Mutating a nanobody against immunodominant antigen B

The target is immunodominant antigen B of Staphylococcus felis, possibly a single domain of it: MKKVSKIMLASSIVLSVSSTSTILTSQAYAQEFETPYYNYTGYTSYQSNFLLDEYFKNALASGNVNFNGIKVNQMYNHGNTNVKLYDQNFTHVHDKKASSVEFPVQSNTISLTQIKEIYGNDYNYQPPLTQEKREETQGLYGYKIGKGNIVFYVSNGYVQSVTIS

The starting nanobody, numbered sequentially rather than by an antibody scheme, is: QVQLVESGGGLVQAGGSLRLSCAASGFTGSFLPSYWYRQAPGKEREWVAAIFVSGGTIEYADSVKGRFTISRDNAKNTVYLQMNSLKPEDTAVYYCYVFFVEKYWGQGTQVTVSA

The two are predicted to dock like this:
Amino acid sequence: MKKVSKIMLASSIVLSVSSTSTILTSQAYAQEFETPYYNYTGYTSYQSNFLLDEYFKNALASGNVNFNGIKVNQMYNHGNTNVKLYDQNFTHVHDKKASSVEFPVQSNTISLTQIKEIYGNDYNYQPPLTQEKREETQGLYGYKIGKGNIVFYVSNGYVQSVTIS
Amino acid sequence: QVQLVESGGGLVQAGGSLRLSCAASGFTGSFLPSYWYRQAPGKEREWVAAIFVSGGTIEYADSVKGRFTISRDNAKNTVYLQMNSLKPEDTAVYYCYVFFVEKYWGQGTQVTVSA
């Protein structure tokens, strides 16, 4: 179901399942390879369940996430304008590309437990300074996911905001 | 690659002021949760102030509230610590710290407050 809209929006070279390393080096660009990508449209404070979607995580790992028409990847660091679009804050915006995005998440909808189920336990943790330090319920949780970086700000066991680069 | 460079330290008389700067380079994303720490001789490093991107929250250690102000210029990727009404007890090496996926520390800048 959700696969169809993601695939339609990316419309680039798509690899079906496999063996990208060998085919890419020997056959140039004639072979179709799946290029994971993800487009989100709208306010993230209304709905952020895409954060739990494996298709989103795969697109993040490939550096191919888009928010409201802006592609976000740390390599797009040559723009000099910061832009707010909907409830997302973009950094280094130029030509519909940005180096990072920061956005709110609807309170009490995405738990830290759910994040760990999707993104794993290999994160860097920064505890809150003035709150009780409970890694199970609060702090900053930073993940390297392939080419992408994502930090979850968590309070009372739930994600409050996210930064992606 | 990623570097944090503090500046603005020095010698000042009690009651004086200094402004510390932390210039960040090599970052590719939004200016991120940023912190000032300090370490006096023979003591453990202690937190001083923090500024967060999301929500704009600013927090201070009790020992500096009302005297120190943290701020940020996102266009320059620079975090500041304005230190007023300085006391000899504020003498320390001051460190900038940023968290984004990884932990980044500056080299430190010395602040010395004479009686």

All structures and binding effects described here are computed predictions, not measurements.

Q: How does the starting nanobody respond to Ser54Tyr and Glu59His in CDR2, with Phe100Met in CDR3?

A: The mutations are predicted to be tolerated, without gain, so the starting design remains the parent. Tyr54 gives up serine's hydrogen bond to target Ser161 but lies against target Asn89 and Glu102. His59 trades a hydrogen bond to target Thr130 for contact with Leu129, while Met100 covers less of the target than phenylalanine. Gains and losses may cancel.

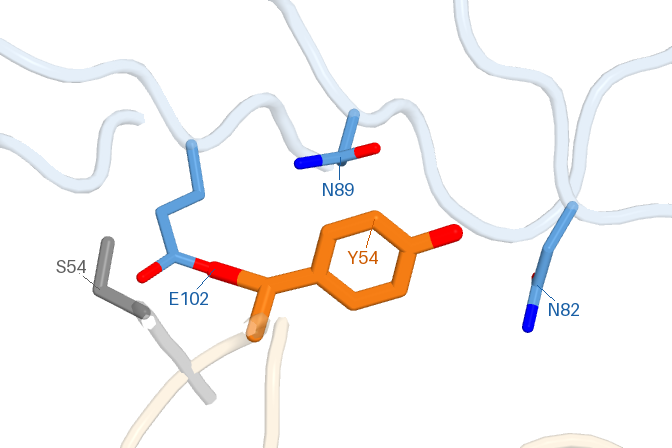
Ser54Tyr near target Asn82, Asn89 and Glu102, with the old binder overlaid on the new pose (old side chain gray, new orange, target blue). In every panel, a dashed line is a polar contact in that particular model; some don't hold up in repeat predictions, and the text doesn't count them.

Q: What follows from Thr28Asn in CDR1, Ala50Trp in CDR2 and Val101Leu in CDR3?

A: This design ranks far lower and is dropped. It cannot be placed reliably on the target. In the parent, Val101 nestles against target Gly142, Tyr143, Lys144 and Asn149, and Ala50 grazes target Leu129. Larger side chains might crowd either site, but no mutation can be singled out.

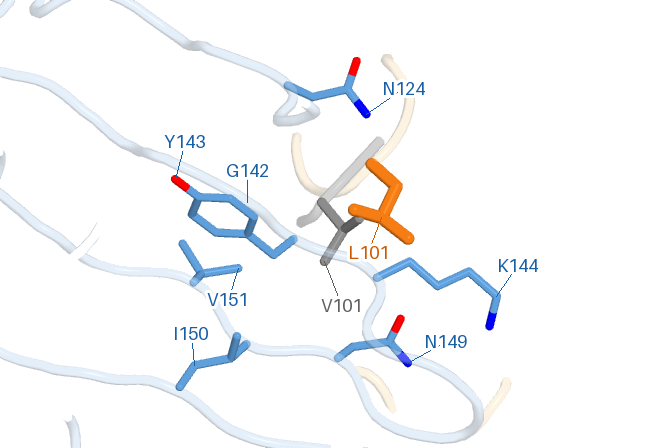
Val101Leu among target Asn124, Gly142, Lys144 and Asn149.

Q: What about Thr28Ser and Pro33Ala, both in CDR1?

A: The pair ranks higher and becomes the parent. Ser28 keeps its backbone hydrogen bond to target Ser99 and adds a bond to the backbone of target Gln74. Ala33 has less contact with target Leu140, but binder Leu32 now reaches target Val151 and Thr163. Smaller residues may let the loop settle differently.

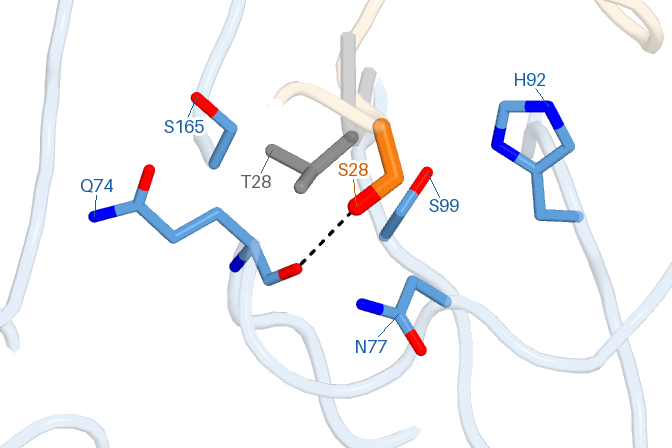
Thr28Ser beside target Gln74, Asn77 and Ser99.

Q: How do Ser30Arg in CDR1 and Phe99Met in CDR3 fare?

A: They are expected to hurt badly, and the parent stays. No dependable complex emerges. The parent's Ser30 hydrogen-bonds to target Thr91, and its Phe99 rests on target Asn124, Gln126 and Leu140. Flexible methionine may replace that flat ring poorly, although this design cannot separate the mutations.

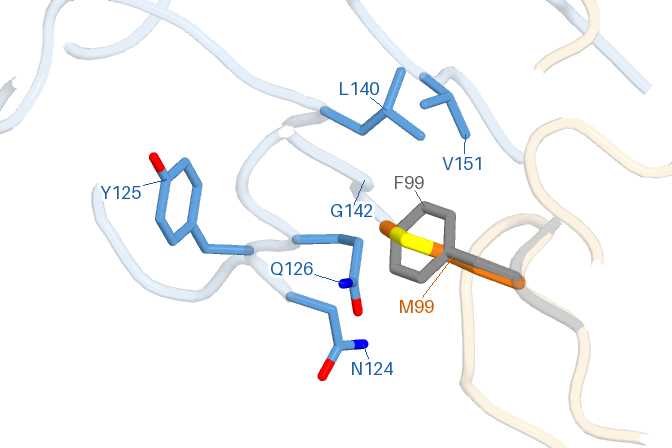
Phe99Met near target Asn124, Gln126 and Leu140.

Q: And Gly29Ala in CDR1 with Phe99Leu?

A: The design ranks far below the parent and is discarded, again without a trustworthy pose. Leucine is hydrophobic but lacks the aromatic face that meets target Leu140. Binder Gly29, which skims target His92, Ser99 and Ser100, may also have little room for a methyl group.

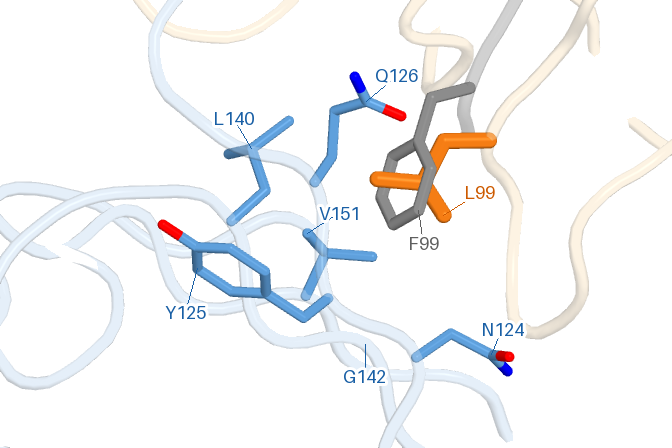
Phe99Leu near target Asn124, Gln126 and Leu140.

Q: What happens with the CDR3 neighbours Phe100Ile and Val101Asn?

A: The ranking hardly moves, so the parent is retained. Ile100, like phenylalanine, only brushes target Val151. Asn101 keeps the backbone bond to target Asn124 and adds a hydrogen bond to target Asn149. That may offset reduced packing and the lost salt bridge between binder Glu102 and target Lys144.

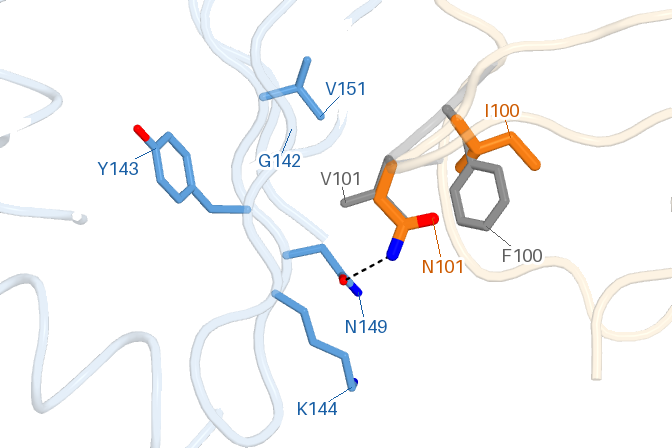
Val101Asn and Phe100Ile beside target Lys144, Asn149 and Val151.

Q: What is the effect of Val53Phe and Thr57Arg in CDR2?

A: They are predicted to be damaging and are not kept. Neither original residue touches the target steadily, whereas Phe53 meets target Thr91, Glu102 and Thr163, and Arg57 meets target Tyr153. However, binder Ser28 and Tyr35 lose hydrogen bonds to target Ser99 and Gln126, respectively. The added bulk may shift the nanobody away from existing contacts.

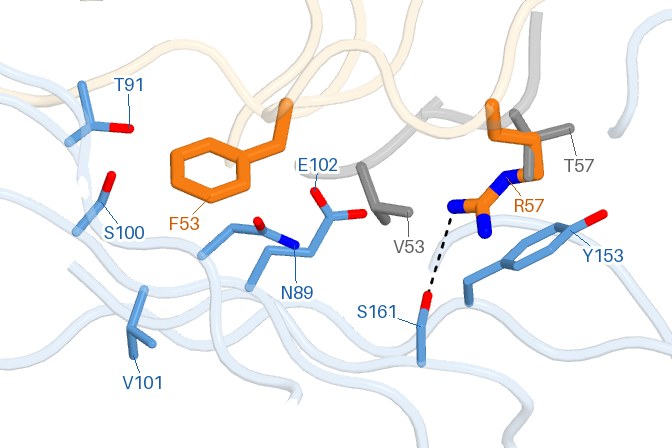
Val53Phe and Thr57Arg near target Thr91, Glu102 and Tyr153, with the old binder overlaid on the new pose.

Q: Where does Ser28Glu with Val101Ile rank?

A: Far lower, leaving the parent in place. Glu28 loses serine's bond to the backbone of target Gln74. Ile101 still bonds to target Asn124, but exchanges packing against Lys144 and Val151 for Tyr143. Either site may suit a shorter side chain.

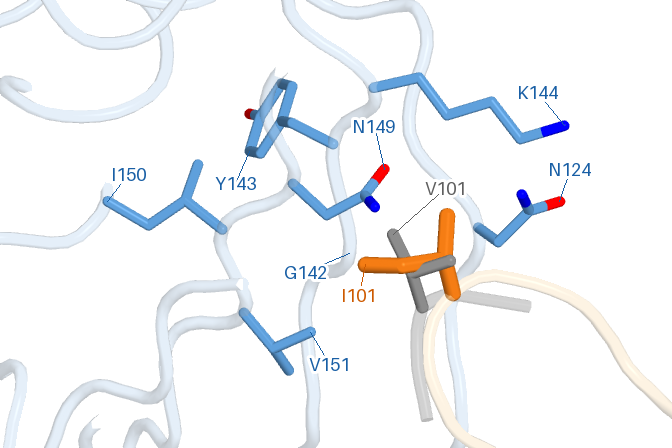
Val101Ile among target Gly142, Tyr143, Lys144 and Asn149.

Q: What comes of combining Ser30Arg, Ser54Pro and Phe100Tyr, one in each CDR?

A: The combination is predicted to be advantageous and is carried forward. Arg30 keeps the hydrogen bond to target Thr91 and adds a salt bridge to target Glu102. Pro54 gives up serine's bond to that glutamate and leans on target Tyr153. Tyr100 lies along target Val151, Thr163 and Ser165 and hydrogen-bonds to the last, plausibly through its new hydroxyl. Arg30's presence here suggests that Phe99Met was the problem in their earlier pairing.

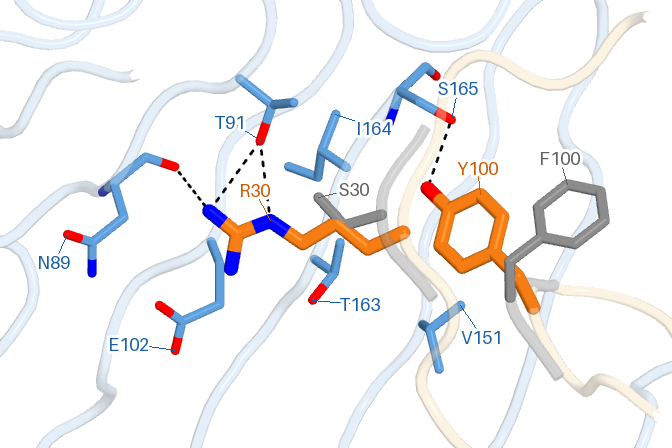
Phe100Tyr and Ser30Arg with target Thr91, Glu102, Thr163 and Ser165.

Q: How do Thr57Ser and Phe99Trp compare with this parent?

A: They rank about level and are not adopted. Ser57 maintains threonine's contact with target Leu129. Trp99 still covers target Asn124, Gln126 and Leu140, leaving Tyr125 and reaching Gly142 and Val151. Alongside the methionine and leucine designs, this suggests that the patch favors an aromatic ring.

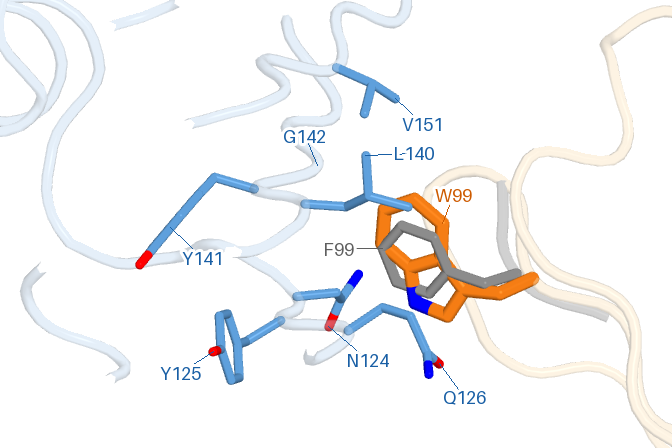
Phe99Trp near target Asn124, Gln126, Leu140 and Val151.

Q: What if Thr57Ser is paired with Gly55Asp, also in CDR2?

A: This pairing is expected to help, and it becomes the parent. The local contacts do not explain why: Asp55 only grazes target Pro128 and Tyr153, and Ser57 eases away from target Leu129. Elsewhere, binder Ser28 gains a backbone bond to target His92 and loses its bond to Gln74, while binder Arg30 loses its salt bridge.

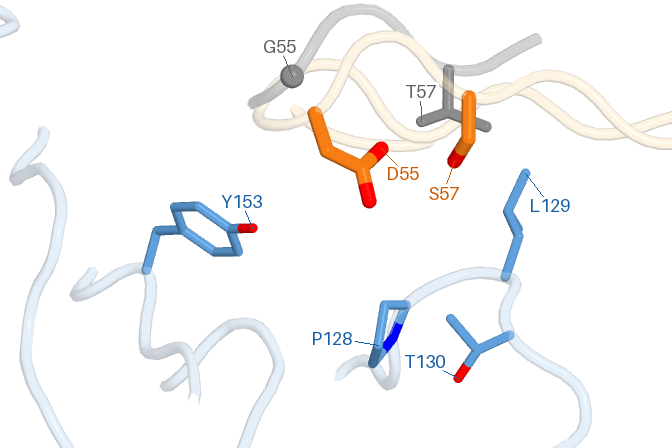
Thr57Ser and Gly55Asp beside target Pro128, Leu129 and Tyr153.

Q: How does Ile58Gln in CDR2 fare with Val101Ser?

A: The design ranks lower and is set aside. Binder residue 58 stays at the fringe of target Leu129. Ser101 hydrogen-bonds to target Asn149 but loses valine's contact with Val151. Since asparagine was tolerated here, serine's small size is a likelier cause than its polarity, and Gln58 may contribute.

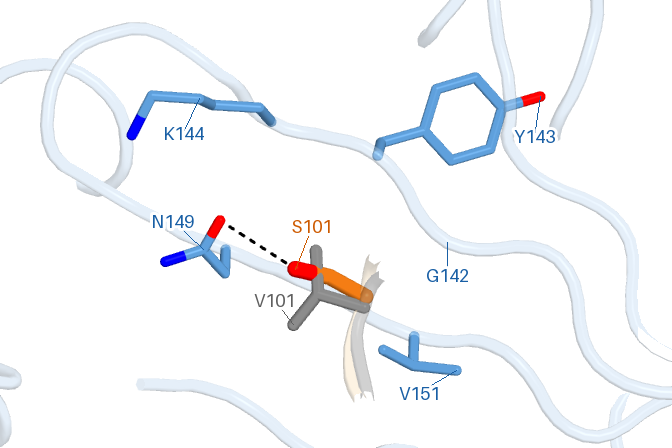
Val101Ser near target Gly142, Asn149 and Val151.

Q: What do Ser28Val, Ala50Met and the CDR3 mutation Tyr97Leu do together?

A: They are expected to hurt, so the parent stands. Val28 lacks serine's hydrogen bonds to target His92, Ser99 and Ser165, and Leu97 cannot reproduce tyrosine's bond to target Gln126. Met50 adds contact with target Pro128 and binder Tyr35 gains hydrogen bonds, apparently without making up the difference.

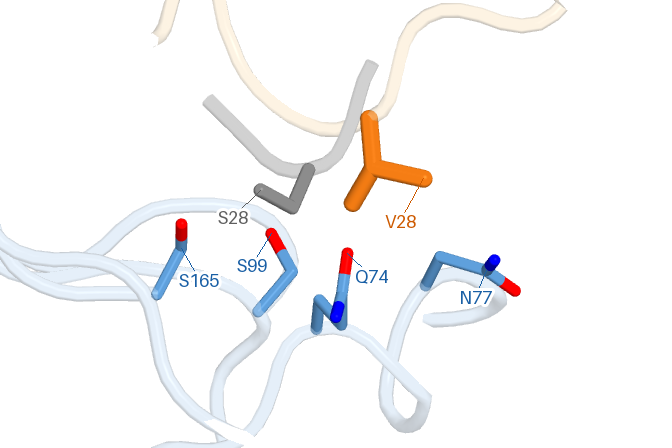
Ser28Val beside target Gln74, Asn77, Ser99 and Ser165.

Q: What about Tyr35Gln in CDR1 with Glu59Met?

A: The pair is predicted to be tolerated but no better, and the parent is unchanged. Gln35 loses tyrosine's contact with target Leu129, while Met59 rests against that leucine as glutamate did. A charge at binder position 59 therefore seems dispensable.

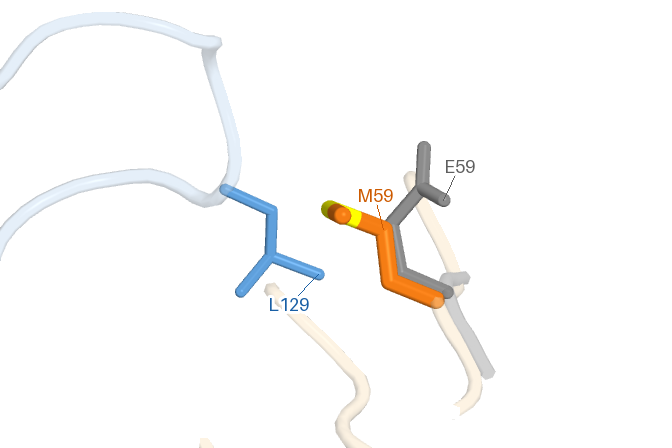
Glu59Met beside target Leu129.

Q: How does the parent respond to Gly29Ile, Arg30Ser and Val53Ala?

A: The set is predicted to be severely damaging and is rejected. None of the new residues holds a target contact, and binder Ser28 loses its hold on target Gln74, His92 and Ser99. Replacing glycine may distort CDR1, consistent with the Gly29Ala design, though neither isolates that position.

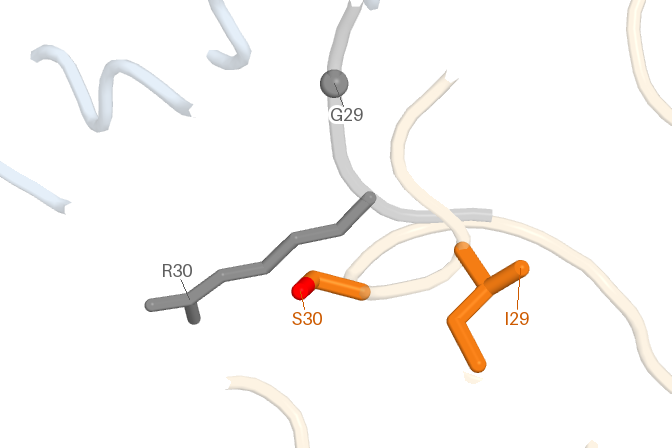
Gly29Ile and Arg30Ser, with the old binder overlaid on the new pose.

Q: What results from the reversions Pro54Ser and Tyr100Phe?

A: The design ranks lower, and neither reversion is kept. Ser54 still contacts target Tyr153, but Phe100 loses the hydrogen bond to target Ser165 and the packing against Thr163. This points toward the tyrosine hydroxyl, although proline's rigidity may also matter.

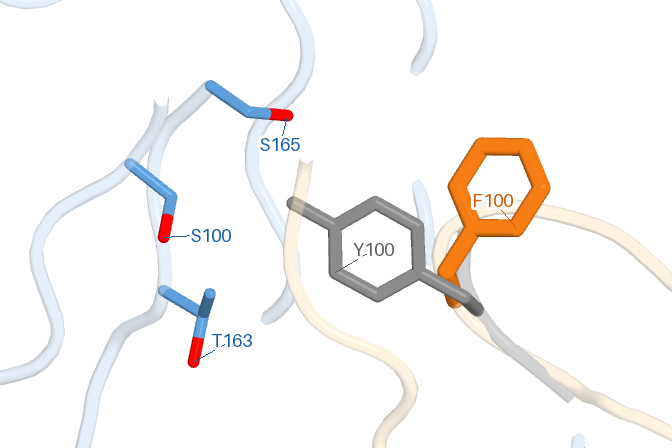
Tyr100Phe near target Ser100, Thr163 and Ser165.

The best design overall ranks far higher than the start and has a confidently predicted interface. It carries Thr28Ser, Ser30Arg, Pro33Ala, Ser54Pro, Gly55Asp, Thr57Ser and Phe100Tyr: QVQLVESGGGLVQAGGSLRLSCAASGFSGRFLASYWYRQAPGKEREWVAAIFVPDGSIEYADSVKGRFTISRDNAKNTVYLQMNSLKPEDTAVYYCYVFYVEKYWGQGTQVTVSA

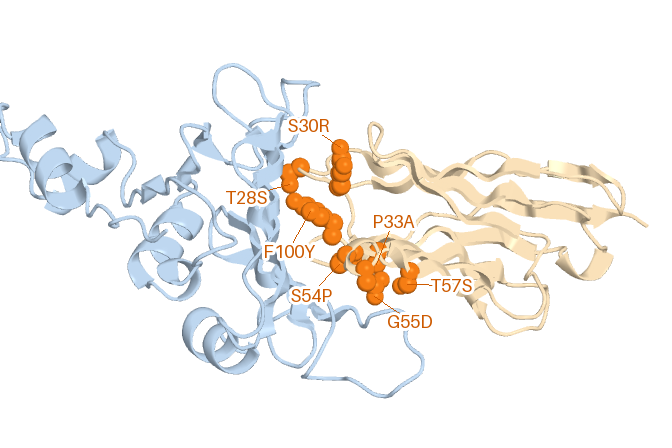
The final complex, with the target pale blue, the binder pale orange and side chains that differ from the start as orange spheres.

The predictions favor a CDR3 that lays aromatic rings across the target's strands, though each preference is inferred from grouped mutations. Binder position 99 suits phenylalanine or tryptophan over target Asn124, Gln126 and Leu140. Tyrosines at binder positions 97 and 100 combine packing with hydrogen bonds to target Gln126 and Ser165, respectively. Binder position 101 suits valine, or asparagine, beside target Asn149, and binder Glu102 pairs with target Lys144.

In CDR1, the favored arrangement is a small, hydrogen-bonding Ser28 followed by Gly29, with Leu32 against target Leu140 and Val151. In CDR2, Phe52 covers the target's Pro127 to Leu129 loop and joins Pro54 against target Tyr153, although neither Leu32 nor Phe52 is varied here. Binder positions 35 and 59 appear more forgiving. The predictions argue against aliphatic replacements at binder positions 97 and 99, leucine, isoleucine or serine at 101, larger residues at 28 and 29, and added bulk at 50, 53 and 57.